# An antibody Fv against an HPt domain from *Sphingobium*: residue changes at the VH and VL interface

The target is an HPt domain-containing protein from an unclassified *Sphingobium*; the sequence may be one domain of it. HPt domains relay phosphoryl groups through a histidine in bacterial signalling. The binder is an antibody Fv, a VH paired with a VL. Residues are numbered sequentially along each chain as shown, not by an antibody scheme.

Target: MTGVDVRLEQLRLRFLARCQADLVNIRNPSLPMEDLQKIAHRIAGMAGTVGLGTLGDAAFALDQEFRHGKEGHAAQRVLAERFADALEITLERHSPKA

Starting design: VH: QVQLQESGPGLVKPSETLSLTCTVSGGSISGDLTDWGWIRQPPGKGLEWIGSINSDGNADYNPSLKSRVTISVDTSKNQFSLKMNSMTAADTAVYYCAREGWLEVEGPLIEVFFAFDYWGQGTLVTVSS VL: QSALTQPPSVSGAPGQRVAISCTGSSANIGPANDLHWYQQLPRTAPKLLIYGDSNRPSGVPDRFSGSQSGTSASLVITGLQPEDEADYFCQSFDTNLGRTVFGTGTKVTVL

Structure prediction before any mutation:
């Protein structure tokens, strides 16, 4: 049986499919901040494991700002935009072509 | 609706190979992101994941069983199979096939999860002389 | 050894509340590791009861609820009924091992 790399590809595909729904949610202007935090927290926990470290870093930064909130709402908005952009770029890079 | 049915012998002699087939109906085994799993349960005991396979034939196995287990898929027959070598009395169990499928939650948020949402009825395999 | 530990049994009288714990590690219970629960009625196949920590499939009564905190998860049954007598298993994906893990199982007895 092949090593960890083959299993991580399967795991990454499932993670990215879930991220498709996450991007739709994040782009909804009515999304409550607590739901955005939940999404960021979940992605921060998994993205590094599946080899998506840049996405993971953006999610982690937003999650930490929500949890430790020293810089306030302006920082949350900047980090949320960076997170959404990182997520969109990641999905575009790994989307199957039509 | 998707249905799964295990088939194969109910009695296997020690040291011989178990061969089971799961037939999927009401849906196609050829789907992205879906895994097809084998799970067993010794009488009166818990569930043990044996392994899973996707429609591309990429399988993953429980390390404690990996040396003697092979899972395969035949998309043309809409089936996947389990072979387990060197059976012993400790392998006596009910063997289940199951689908690990995509689940969406409707609501203000769109959430997606993967869980074993369809199970076969199970087949008892006894290892005895 | 199972990576997800559950009490072997819990019991309650009809109408009471019971809770079943599922204890793991940061590799299998956490923000990236959604946890599922399965009900196995006597002599039947397991059935998905709760998925993604707290979601109920169609047909599962709202007296079943799930939650997750830290490296533990909980299934709560309120208004316990005789038909709830069954085995209950948690299940997650372990990110260190890259595979599916089932909990040790809990037998619920209705007194």
């Amino acid at each position: 049986m092949t090593g960890v790399d083959v299993r991580l590809e399967q795991l990454r595909l499932r993670f990215l499919a879930r991220c498709q729904a996450d991007l739709v949610n994040i782009r909804n202007p009515s999304l409550p901040m607590e739901d955005l935090q939940k999404i960021a927290h979940r992605i921060a926990g998994m993205a590094g494991t599946v080899g998506l470290g840049t996405l993971g870093d953006a999610a982690f930064a937003l999650d930490q700002e929500f949890r430790h909130g020293k810089e306030g709402h302006a920082a949350q908005r900047v980090l949320a935009e960076r997170f959404a952009d990182a997520l969109e770029i990641t999905l575009e890079r790994h989307s199957p072509k039509a | 609706q998707v249905q799964l049915q295990e088939s194969g012998p109910g009695l296997v002699k020690p040291s011989e190979t178990l061969s089971l087939t799961c037939t999927v109906s009401g849906g196609s085994i050829s789907g992205d992101l879906t895994d097809w799993g084998w799970i067993r349960q010794p009488p009166g005991k818990g569930l043990e994941w044996i392994g899973s396979i996707n429609s591309d034939g990429n399988a993953d196995y429980n390390p404690s069983l990996k040396s003697r287990v092979t899972i395969s898929v035949d998309t043309s027959k809409n089936q996947f199979s389990l072979k387990m070598n060197s059976m012993t009395a400790a392998d006596t169990a009910v063997y289940y096939c199951a689908r690990e499928g995509w689940l969406e939650v409707e609501g203000p948020l769109i959430e997606v999860f993967f869980a074993f949402d369809y199970w076969g009825q199970g087949t008892l395999v006894t290892v005895s002389s | 050894q199972s990576a997800l530990t559950q009490p072997p049994s819990v019991s309650g009288a009809p109408g009471q509340r019971v809770a079943i714990s599922c204890t793991g590690s940061s590799a299998n219970i956490g923000p990236a590791n959604d946890l599922h629960w399965y009900q196995q009625l006597p002599r039947t196949a397991p059935k998905l009861l709760i998925y993604g920590d707290s979601n109920r499939p169609s047909g599962v009564p709202d007296r079943f609820s799930g939650s997750q905190s830290g490296t533990s998860a909980s299934l709560v049954i309120t208004g316990l009924q005789p038909e709830d007598e069954a085995d209950y298993f948690c299940q997650s994906f372990d990110t260190n091992l890259g595979r599916t893990v089932f909990g040790t199982g809990t037998k619920v007895t209705v007194l």

All structures described here, and all effects on binding, come from a prediction model and not from laboratory measurement. Whether any of these antibodies really binds is unknown.

## The site

The modelled site is largely helical. One stretch of the target, from Gly3 to Asn25, presents three arginines (Arg7, Arg14, Arg18) among small and greasy residues such as Leu11 and Ala21. Beside it lie Asp35 and a second stretch from Ile39 to Thr49, which includes His41, Arg42, Gly45 and Met46. In the starting model, VH covers most of the first stretch and VL reaches across to the second. Each round below changes one or more residues of the running best design, called the baseline.

## CDR-H2 and CDR-H3 against Arg7, Ala21 and Arg18

Round 1 makes two VH changes, Asp60 to Asn in CDR-H2 and Ile110 to Lys in CDR-H3. Asp60 forms a salt bridge with the target's Arg7 and rests against it. Ile110 sits against Ala21 and Val24, and its backbone hydrogen-bonds to Asn25. The sequence containing both changes is predicted to bind the target more loosely, so the baseline stands. The model finds no reliable placement for either new residue. Asn60 lacks the charge that paired with Arg7, which may contribute, but the two changes cannot be separated.

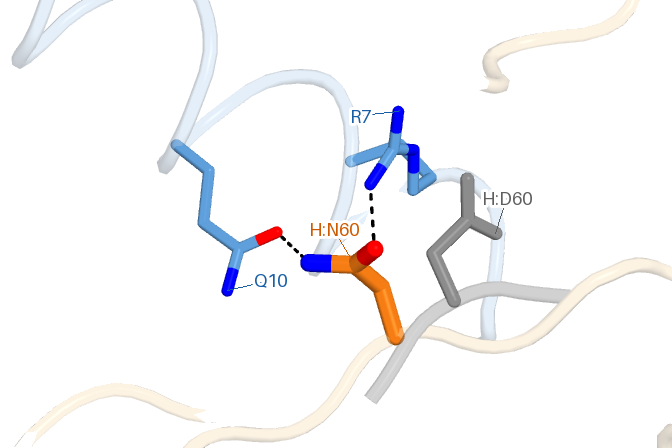
VH Asp60 to Asn near the target's Arg7 and Gln10, with the old side chain in gray, the new one in orange and the target's residues in blue. The close-ups each come from a single predicted structure, whose polar contacts are dashed; a bond that most other predictions lack is treated as absent in the text.

Round 2 pairs VH Val112 to Pro, in CDR-H3, with VL Thr95 to Ile, in CDR-L3. Val112 packs against the target's Arg18 and hydrogen-bonds to it through its backbone, while Thr95 lies against Met46. Predicted binding by this variant trails that of the baseline, which is kept. Neither new residue is placed with confidence. Proline's rigid ring may suit poorly a position that works partly through its backbone, though Ile95 could also play a part.

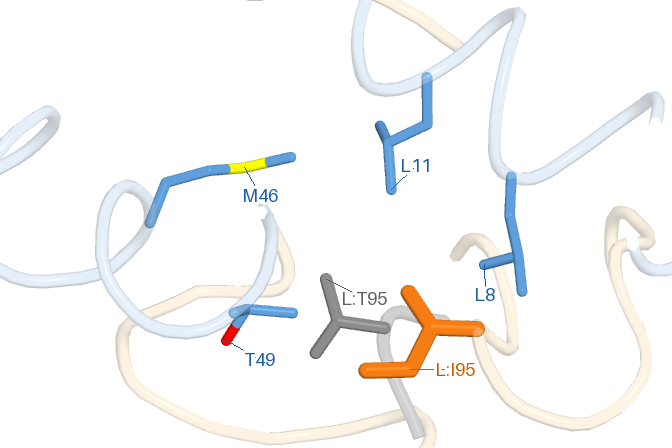
VL Thr95 to Ile, shown with the target's Leu8, Leu11, Met46 and Thr49.

Round 3 brings Lys to VH position 110 again, now with Trp102 to Met, also in CDR-H3. Trp102 packs on the target's Ala17; Ile110 has the contacts described in round 1. I would call this pair a winner for predicted binding, and both changes are carried forward. The contacts do not explain why. Met102 has no lasting contact, Lys110 only grazes Ala21, and VL Thr95 loses Met46. VH Leu109 does take over the backbone hydrogen bond to Asn25. Lys110 thus appears in both a weaker and a stronger pair, so its own effect remains open.

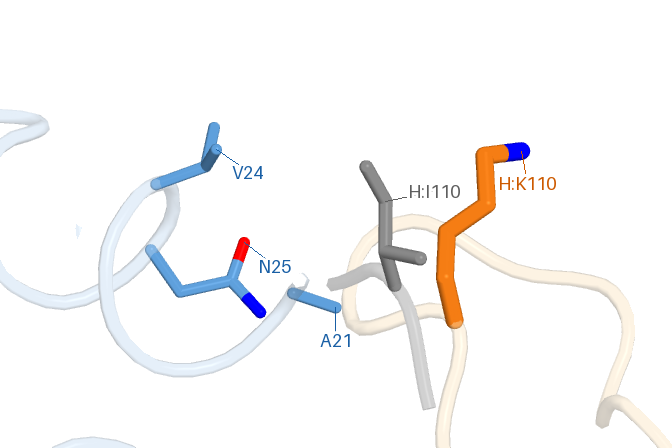
VH Ile110 to Lys beside the target's Ala21, Val24 and Asn25.

## CDR-L1 at Met46 and CDR-H3 at Arg14

Round 4 makes three changes: VH Asn54 to Asp in CDR-H2, VL Ala32 to Tyr in CDR-L1 and VL Asp53 to Glu in CDR-L2. Asn54 makes slight contact with the target's Gln10, Ala32 packs on Gly45 and Met46, and Asp53 has no lasting contact. The sequence containing all three is predicted to bind more loosely, and none is kept. Tyr32 adds Arg42 to its neighbours, while positions 54 and 53 behave as before. VH Phe113, however, loses its packing on Arg18. The bulk of Tyr32 may gain local contact at a cost elsewhere, but the trio leaves this unproven.

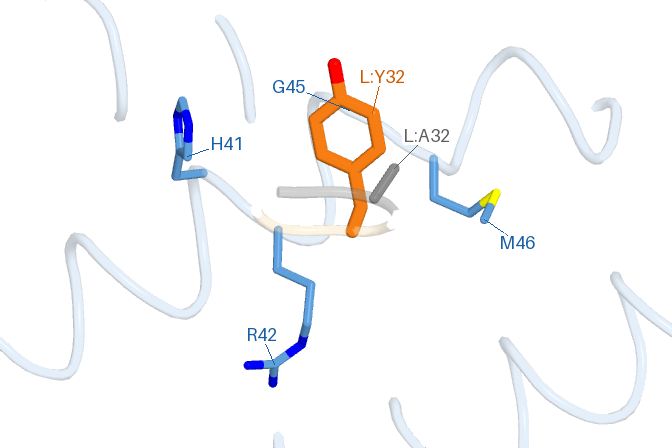
VL Ala32 to Tyr, with the target's His41, Arg42, Gly45 and Met46.

Round 5 changes two CDR-H3 residues of VH, Val112 to Ala and Phe114 to Tyr. Val112 contacts the target's Arg18 through both side chain and backbone, and Phe114 packs on Arg14. Predicted binding by the double variant trails that of the baseline, which is unchanged. Ala112 keeps the backbone hydrogen bond but not the packing, as might be expected of a smaller side chain. Tyr114 still covers Arg14, yet VH Glu100 loses its backbone hydrogen bond to that same arginine.

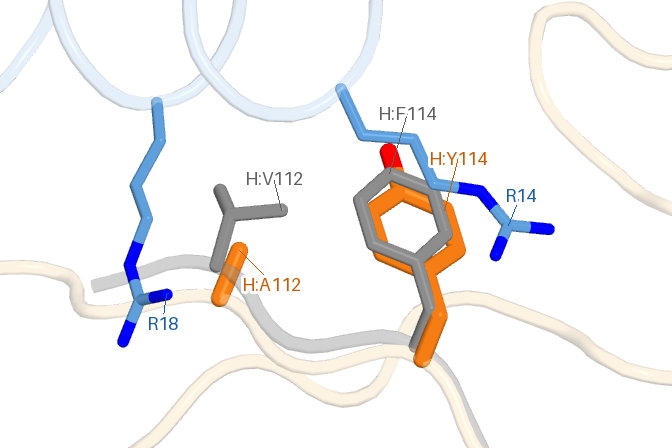
VH Val112 to Ala and Phe114 to Tyr near the target's Arg14 and Arg18.

Round 6 makes a single change, VL Ala32 to Gly. The alanine, in CDR-L1, packs on the target's Gly45 and Met46. I would call Ala32 to Gly a winner for predicted binding, and it joins the baseline. Gly32 itself has only glancing contact with Arg18, Arg42 and Met46, but the adjacent VL Asn33 now packs on Met46. Less bulk at 32 may make room for that neighbour. VH Glu100 gives up its backbone hydrogen bond to Arg14, so the gain is not uniform.

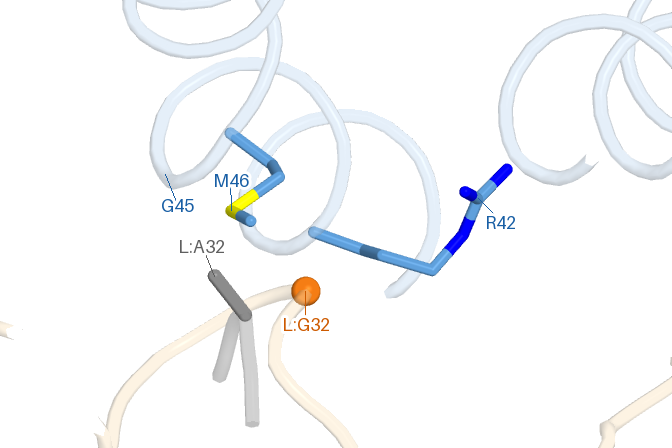
VL Ala32 to Gly, with the target's Arg42, Gly45 and Met46.

## Arg18, Thr49 and the Asn25 edge

Round 7 changes VL Asp34, in CDR-L1, to His. Asp34 forms a salt bridge with the target's Arg18. The sequence containing His34 is predicted to bind the target much more loosely, and Asp34 stays. The model no longer places this residue confidently. With no second change to share the blame, the likely reason is the loss of a negative charge facing Arg18.

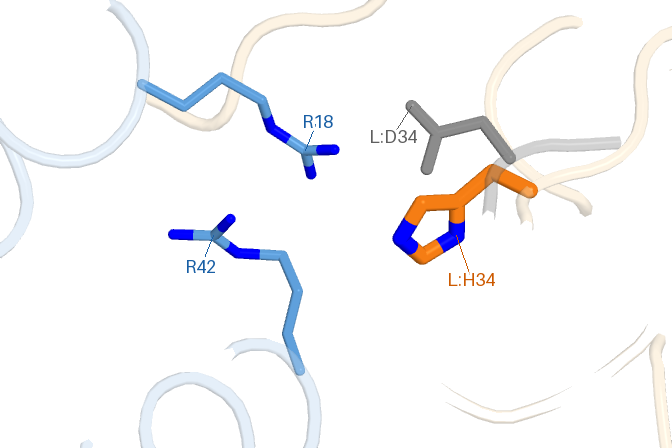
VL Asp34 to His, with the variant laid onto the earlier design's pose near the target's Arg18 and Arg42.

Round 8 tests VL Thr95 to Ile on its own. In the current baseline this CDR-L3 residue packs on the target's Thr49. Predicted binding by the Ile95 variant resembles that of the baseline, and the change is not adopted. Ile95 keeps the Thr49 contact, while VL Asn33 loses Met46 and VL Phe93 loses Leu8. A greasier side chain seems to be tolerated here without clear benefit.

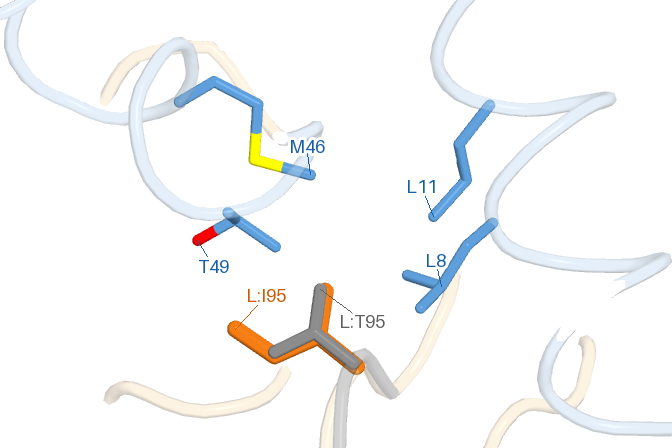
VL Thr95 to Ile in the later baseline, with the target's Leu8, Leu11, Met46 and Thr49.

Round 9 returns to CDR-H3 with VH Leu109 to Ile and Phe114 to Val. Leu109 packs on the target's Asn25 and Asp35 and hydrogen-bonds to Asn25 through its backbone; Phe114 packs on Arg14. I would call this pair a clear loser for predicted binding, and the baseline stands. Neither new side chain has a dependable position. Val114 lacks the aromatic ring that lay against Arg14, a plausible part of the loss, but the contribution of Ile109 is not isolated.

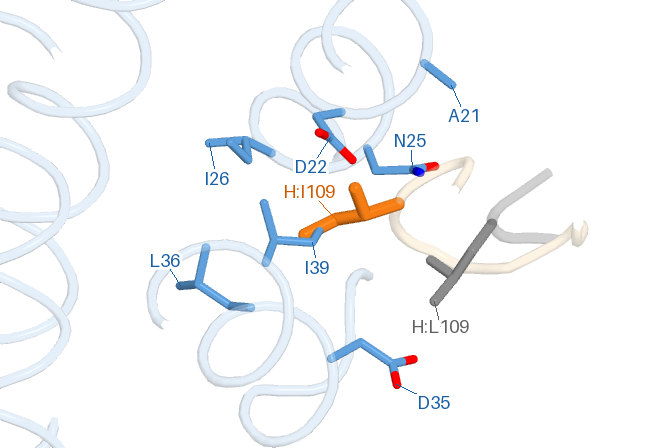
VH Leu109 to Ile, with the variant laid onto the earlier design's pose among the target's Ala21, Asn25, Asp35 and Ile39.

## The light-chain edge from His41 to Thr49

Round 10 combines VH Val112 to Tyr with VL Thr95 to Met. Val112 packs on and hydrogen-bonds, by its backbone, to the target's Arg18; Thr95 packs on Thr49. The sequence containing both changes is predicted to bind more loosely, and neither is kept. Tyr112 retains the backbone hydrogen bond but packs on Ala21 instead of Arg18, and Met95 reaches both Met46 and Thr49. Some contacts appear elsewhere and others vanish, among them VL Asn33 on Met46 and VL Phe93 on Leu8. This mixed tally does not account for the result.

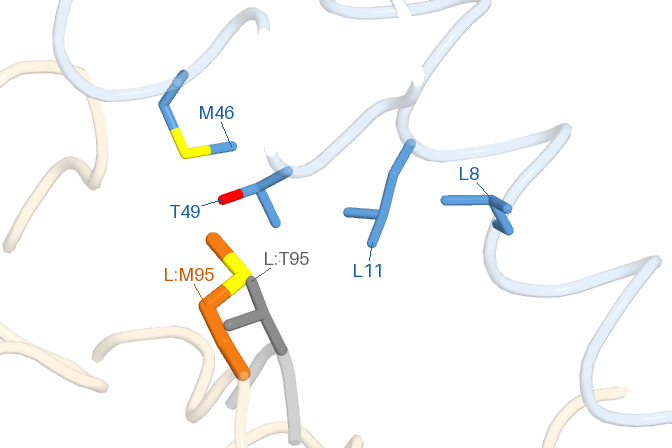
VL Thr95 to Met, with the target's Leu8, Leu11, Met46 and Thr49.

Round 11 places serine at two VL positions, Pro31 in CDR-L1 and Gly98 in CDR-L3. Pro31 packs on the target's His41, and Gly98 touches Arg7 lightly. Predicted binding by the double variant trails far behind that of the baseline, which is retained. Ser31 only brushes His41, Arg42, Gly45 and Met46, and Ser98 has no lasting contact. VL Phe93 and Thr95 also lose their packing on Leu8 and Thr49. A smaller, more polar residue at 31 may cover His41 less well, though the two serines were not tested apart.

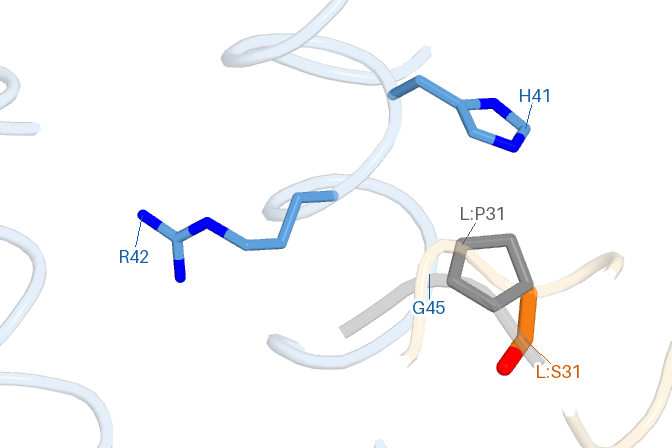
VL Pro31 to Ser beside the target's His41, Arg42 and Gly45.

Round 12 changes two neighbours in CDR-L1, VL Gly32 to Tyr and Asn33 to Gly. Gly32 makes only light contacts with the target's Arg18, Arg42 and Met46, whereas Asn33 packs on Met46. I would call this pair a loser for predicted binding, so Gly32 and Asn33 remain. Tyr32 packs on Gly45 and Met46, and its side chain hydrogen-bonds to the backbone of Gly45. Gly33 contacts nothing steadily, as its missing side chain would suggest, and VL Phe93 and Thr95 lose Leu8 and Thr49. New contacts at 32 evidently do not offset the whole change.

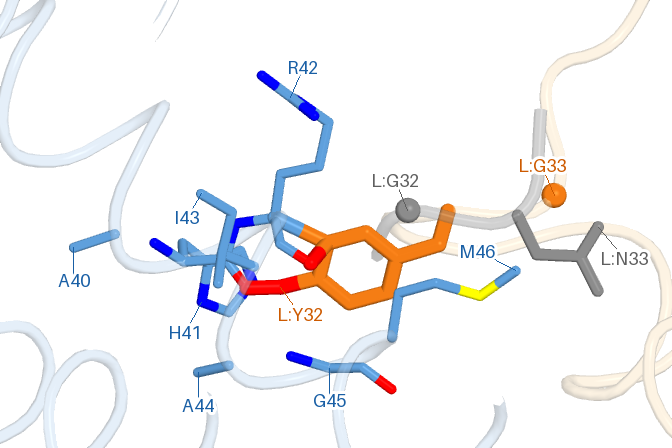
VL Gly32 to Tyr and Asn33 to Gly, with the target's His41, Arg42, Gly45 and Met46.

## Arg7, Arg14 and the Asp35 corner

Round 13 makes three changes: VH Asp35 to Glu in CDR-H1, VH Glu111 to Tyr in CDR-H3 and VL Gly98 to Leu in CDR-L3. VH Asp35 forms a salt bridge with the target's Arg14 and also packs on and hydrogen-bonds to Gln10. Glu111 has no lasting contact, and Gly98 barely meets Arg7. The sequence containing all three is predicted to bind the target more tightly, and all three are carried forward. The whole pose shifts. Glu35 now pairs with Arg7 and packs on Arg14, Tyr111 hydrogen-bonds to the target's Asp35, and Leu98 lightly touches Arg7, Leu8 and Leu11. Replacing an acidic residue near the target's Asp35 may help, but the shares of the three cannot be divided.

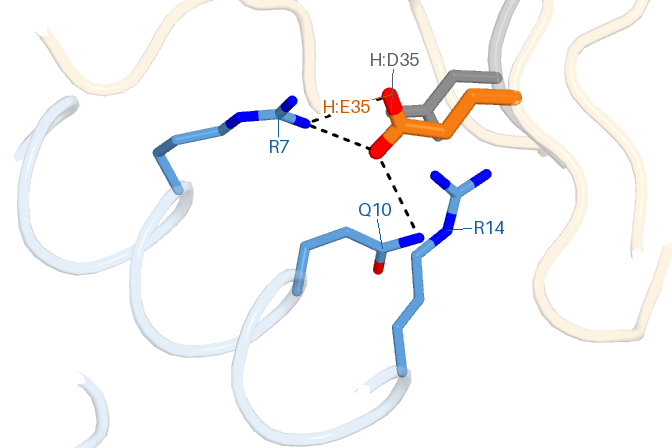
VH Asp35 to Glu, with the target's Arg7, Gln10 and Arg14.

Round 14 puts aspartate at two CDR-H3 positions of VH, Glu100 and Phe114. Glu100 meets the target's Arg14 through a salt bridge, packing and a backbone hydrogen bond, and Phe114 packs on Arg14 and Arg18. Predicted binding by this variant trails far behind that of the baseline, and both old residues stay. Neither aspartate is placed reliably. A negative charge at 114 might seem welcome beside two arginines, but it appears not to replace the bulk of the aromatic ring. The shorter Asp100 may also contribute.

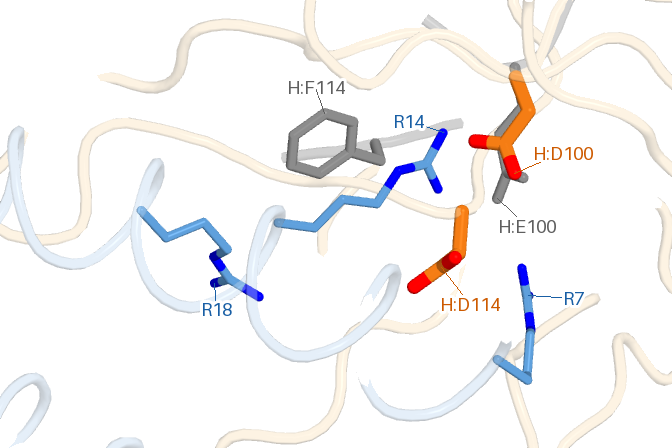
VH Phe114 to Asp and Glu100 to Asp, with the variant laid onto the earlier design's pose near the target's Arg7, Arg14 and Arg18.

Round 15 joins VH Asp60 to Trp, in CDR-H2, with VL Arg99 to Gly, in CDR-L3. Asp60 packs on the target's Arg7 and forms a salt bridge with it; Arg99 has no steady contact. I would call this pair a winner for predicted binding, and both changes enter the baseline. Trp60 packs on Val4 and Arg7, and Gly99 touches Arg7 slightly. VL Leu98 gains a backbone hydrogen bond to Arg7, and VL Phe93 packs on Met46. The broad aromatic surface of Trp60 may compensate for the lost charge, though removing Arg99 could matter too.

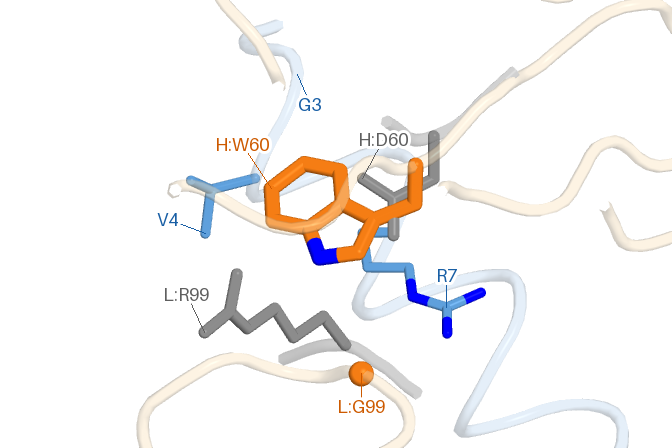
VH Asp60 to Trp and VL Arg99 to Gly around the target's Gly3, Val4 and Arg7.

Round 16 makes three VH changes: Glu35 to Tyr in CDR-H1, Asn58 to Asp in CDR-H2 and Leu109 to Lys in CDR-H3. Glu35 forms a salt bridge with the target's Arg7 and packs on Arg14. Asn58 packs on Val6, with a backbone hydrogen bond to Gln10, and Leu109 packs on Asn25, Leu31 and Asp35. The sequence containing all three is predicted to bind much more loosely, and none is kept. All three new residues lack a confident placement. Tyr35 gives up the negative charge that met Arg7, one likely factor among three.

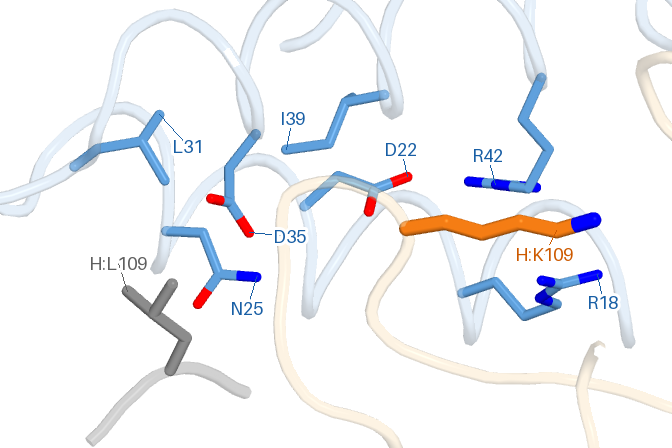
VH Leu109 to Lys, with the variant laid onto the earlier design's pose near the target's Asn25, Leu31, Asp35 and Ile39.

## The resulting interface

Final design: VH: QVQLQESGPGLVKPSETLSLTCTVSGGSISGDLTEWGWIRQPPGKGLEWIGSINSDGNAWYNPSLKSRVTISVDTSKNQFSLKMNSMTAADTAVYYCAREGMLEVEGPLKYVFFAFDYWGQGTLVTVSS VL: QSALTQPPSVSGAPGQRVAISCTGSSANIGPGNDLHWYQQLPRTAPKLLIYGDSNRPSGVPDRFSGSQSGTSASLVITGLQPEDEADYFCQSFDTNLLGTVFGTGTKVTVL

The best design overall is the one from round 15, predicted to bind far more tightly than the start. It carries Glu35, Trp60, Met102, Lys110 and Tyr111 in VH, and Gly32, Leu98 and Gly99 in VL.

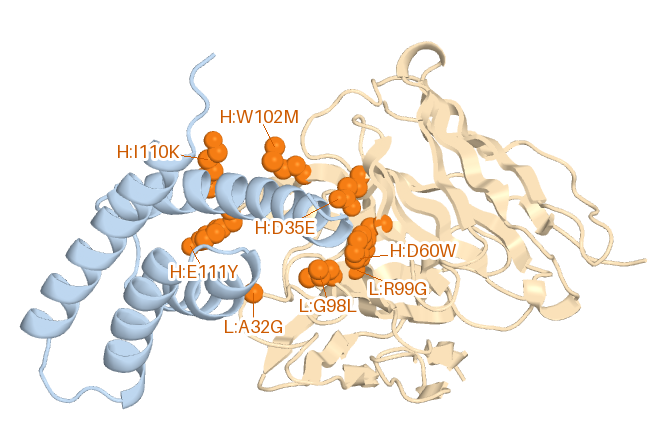
The whole final complex, with the target in pale blue, the binder in pale orange and the side chains that differ from the start as orange spheres.

## What this target wants from a binder

The predictions favor acidic residues opposite the target's arginines. VL Asp34 facing Arg18 is the best-supported case, because its replacement was tested alone. VH Glu35 facing Arg7 and VH Glu100 facing Arg14 fit the same pattern, though their evidence comes from combined changes. Charge is not the only answer: at VH 60, Trp against Val4 and Arg7 appears in a stronger pair, while Asn appears in a weaker one.

They also favor keeping greasy or aromatic side chains in CDR-H3: Leu109 by Asn25 and Asp35, Val112 by Arg18, and Phe114 over Arg14 and Arg18. Every substitution tried at these three positions belongs to a weaker combination, so caution is sensible even though no single one is proven harmful.

On the light chain, the predictions favor little bulk at 32, where Gly improves on Ala and Tyr twice appears in weaker sets. Pro31 against His41 is worth keeping, and Leu looks more promising than Ser at 98, both on combined evidence. Position 95 tolerates Ile but gains nothing clear from it. Above all, added contacts are no guarantee: Tyr32 gained them in weaker variants, while Met102 and Lys110 arrived in a stronger one with fewer of their own.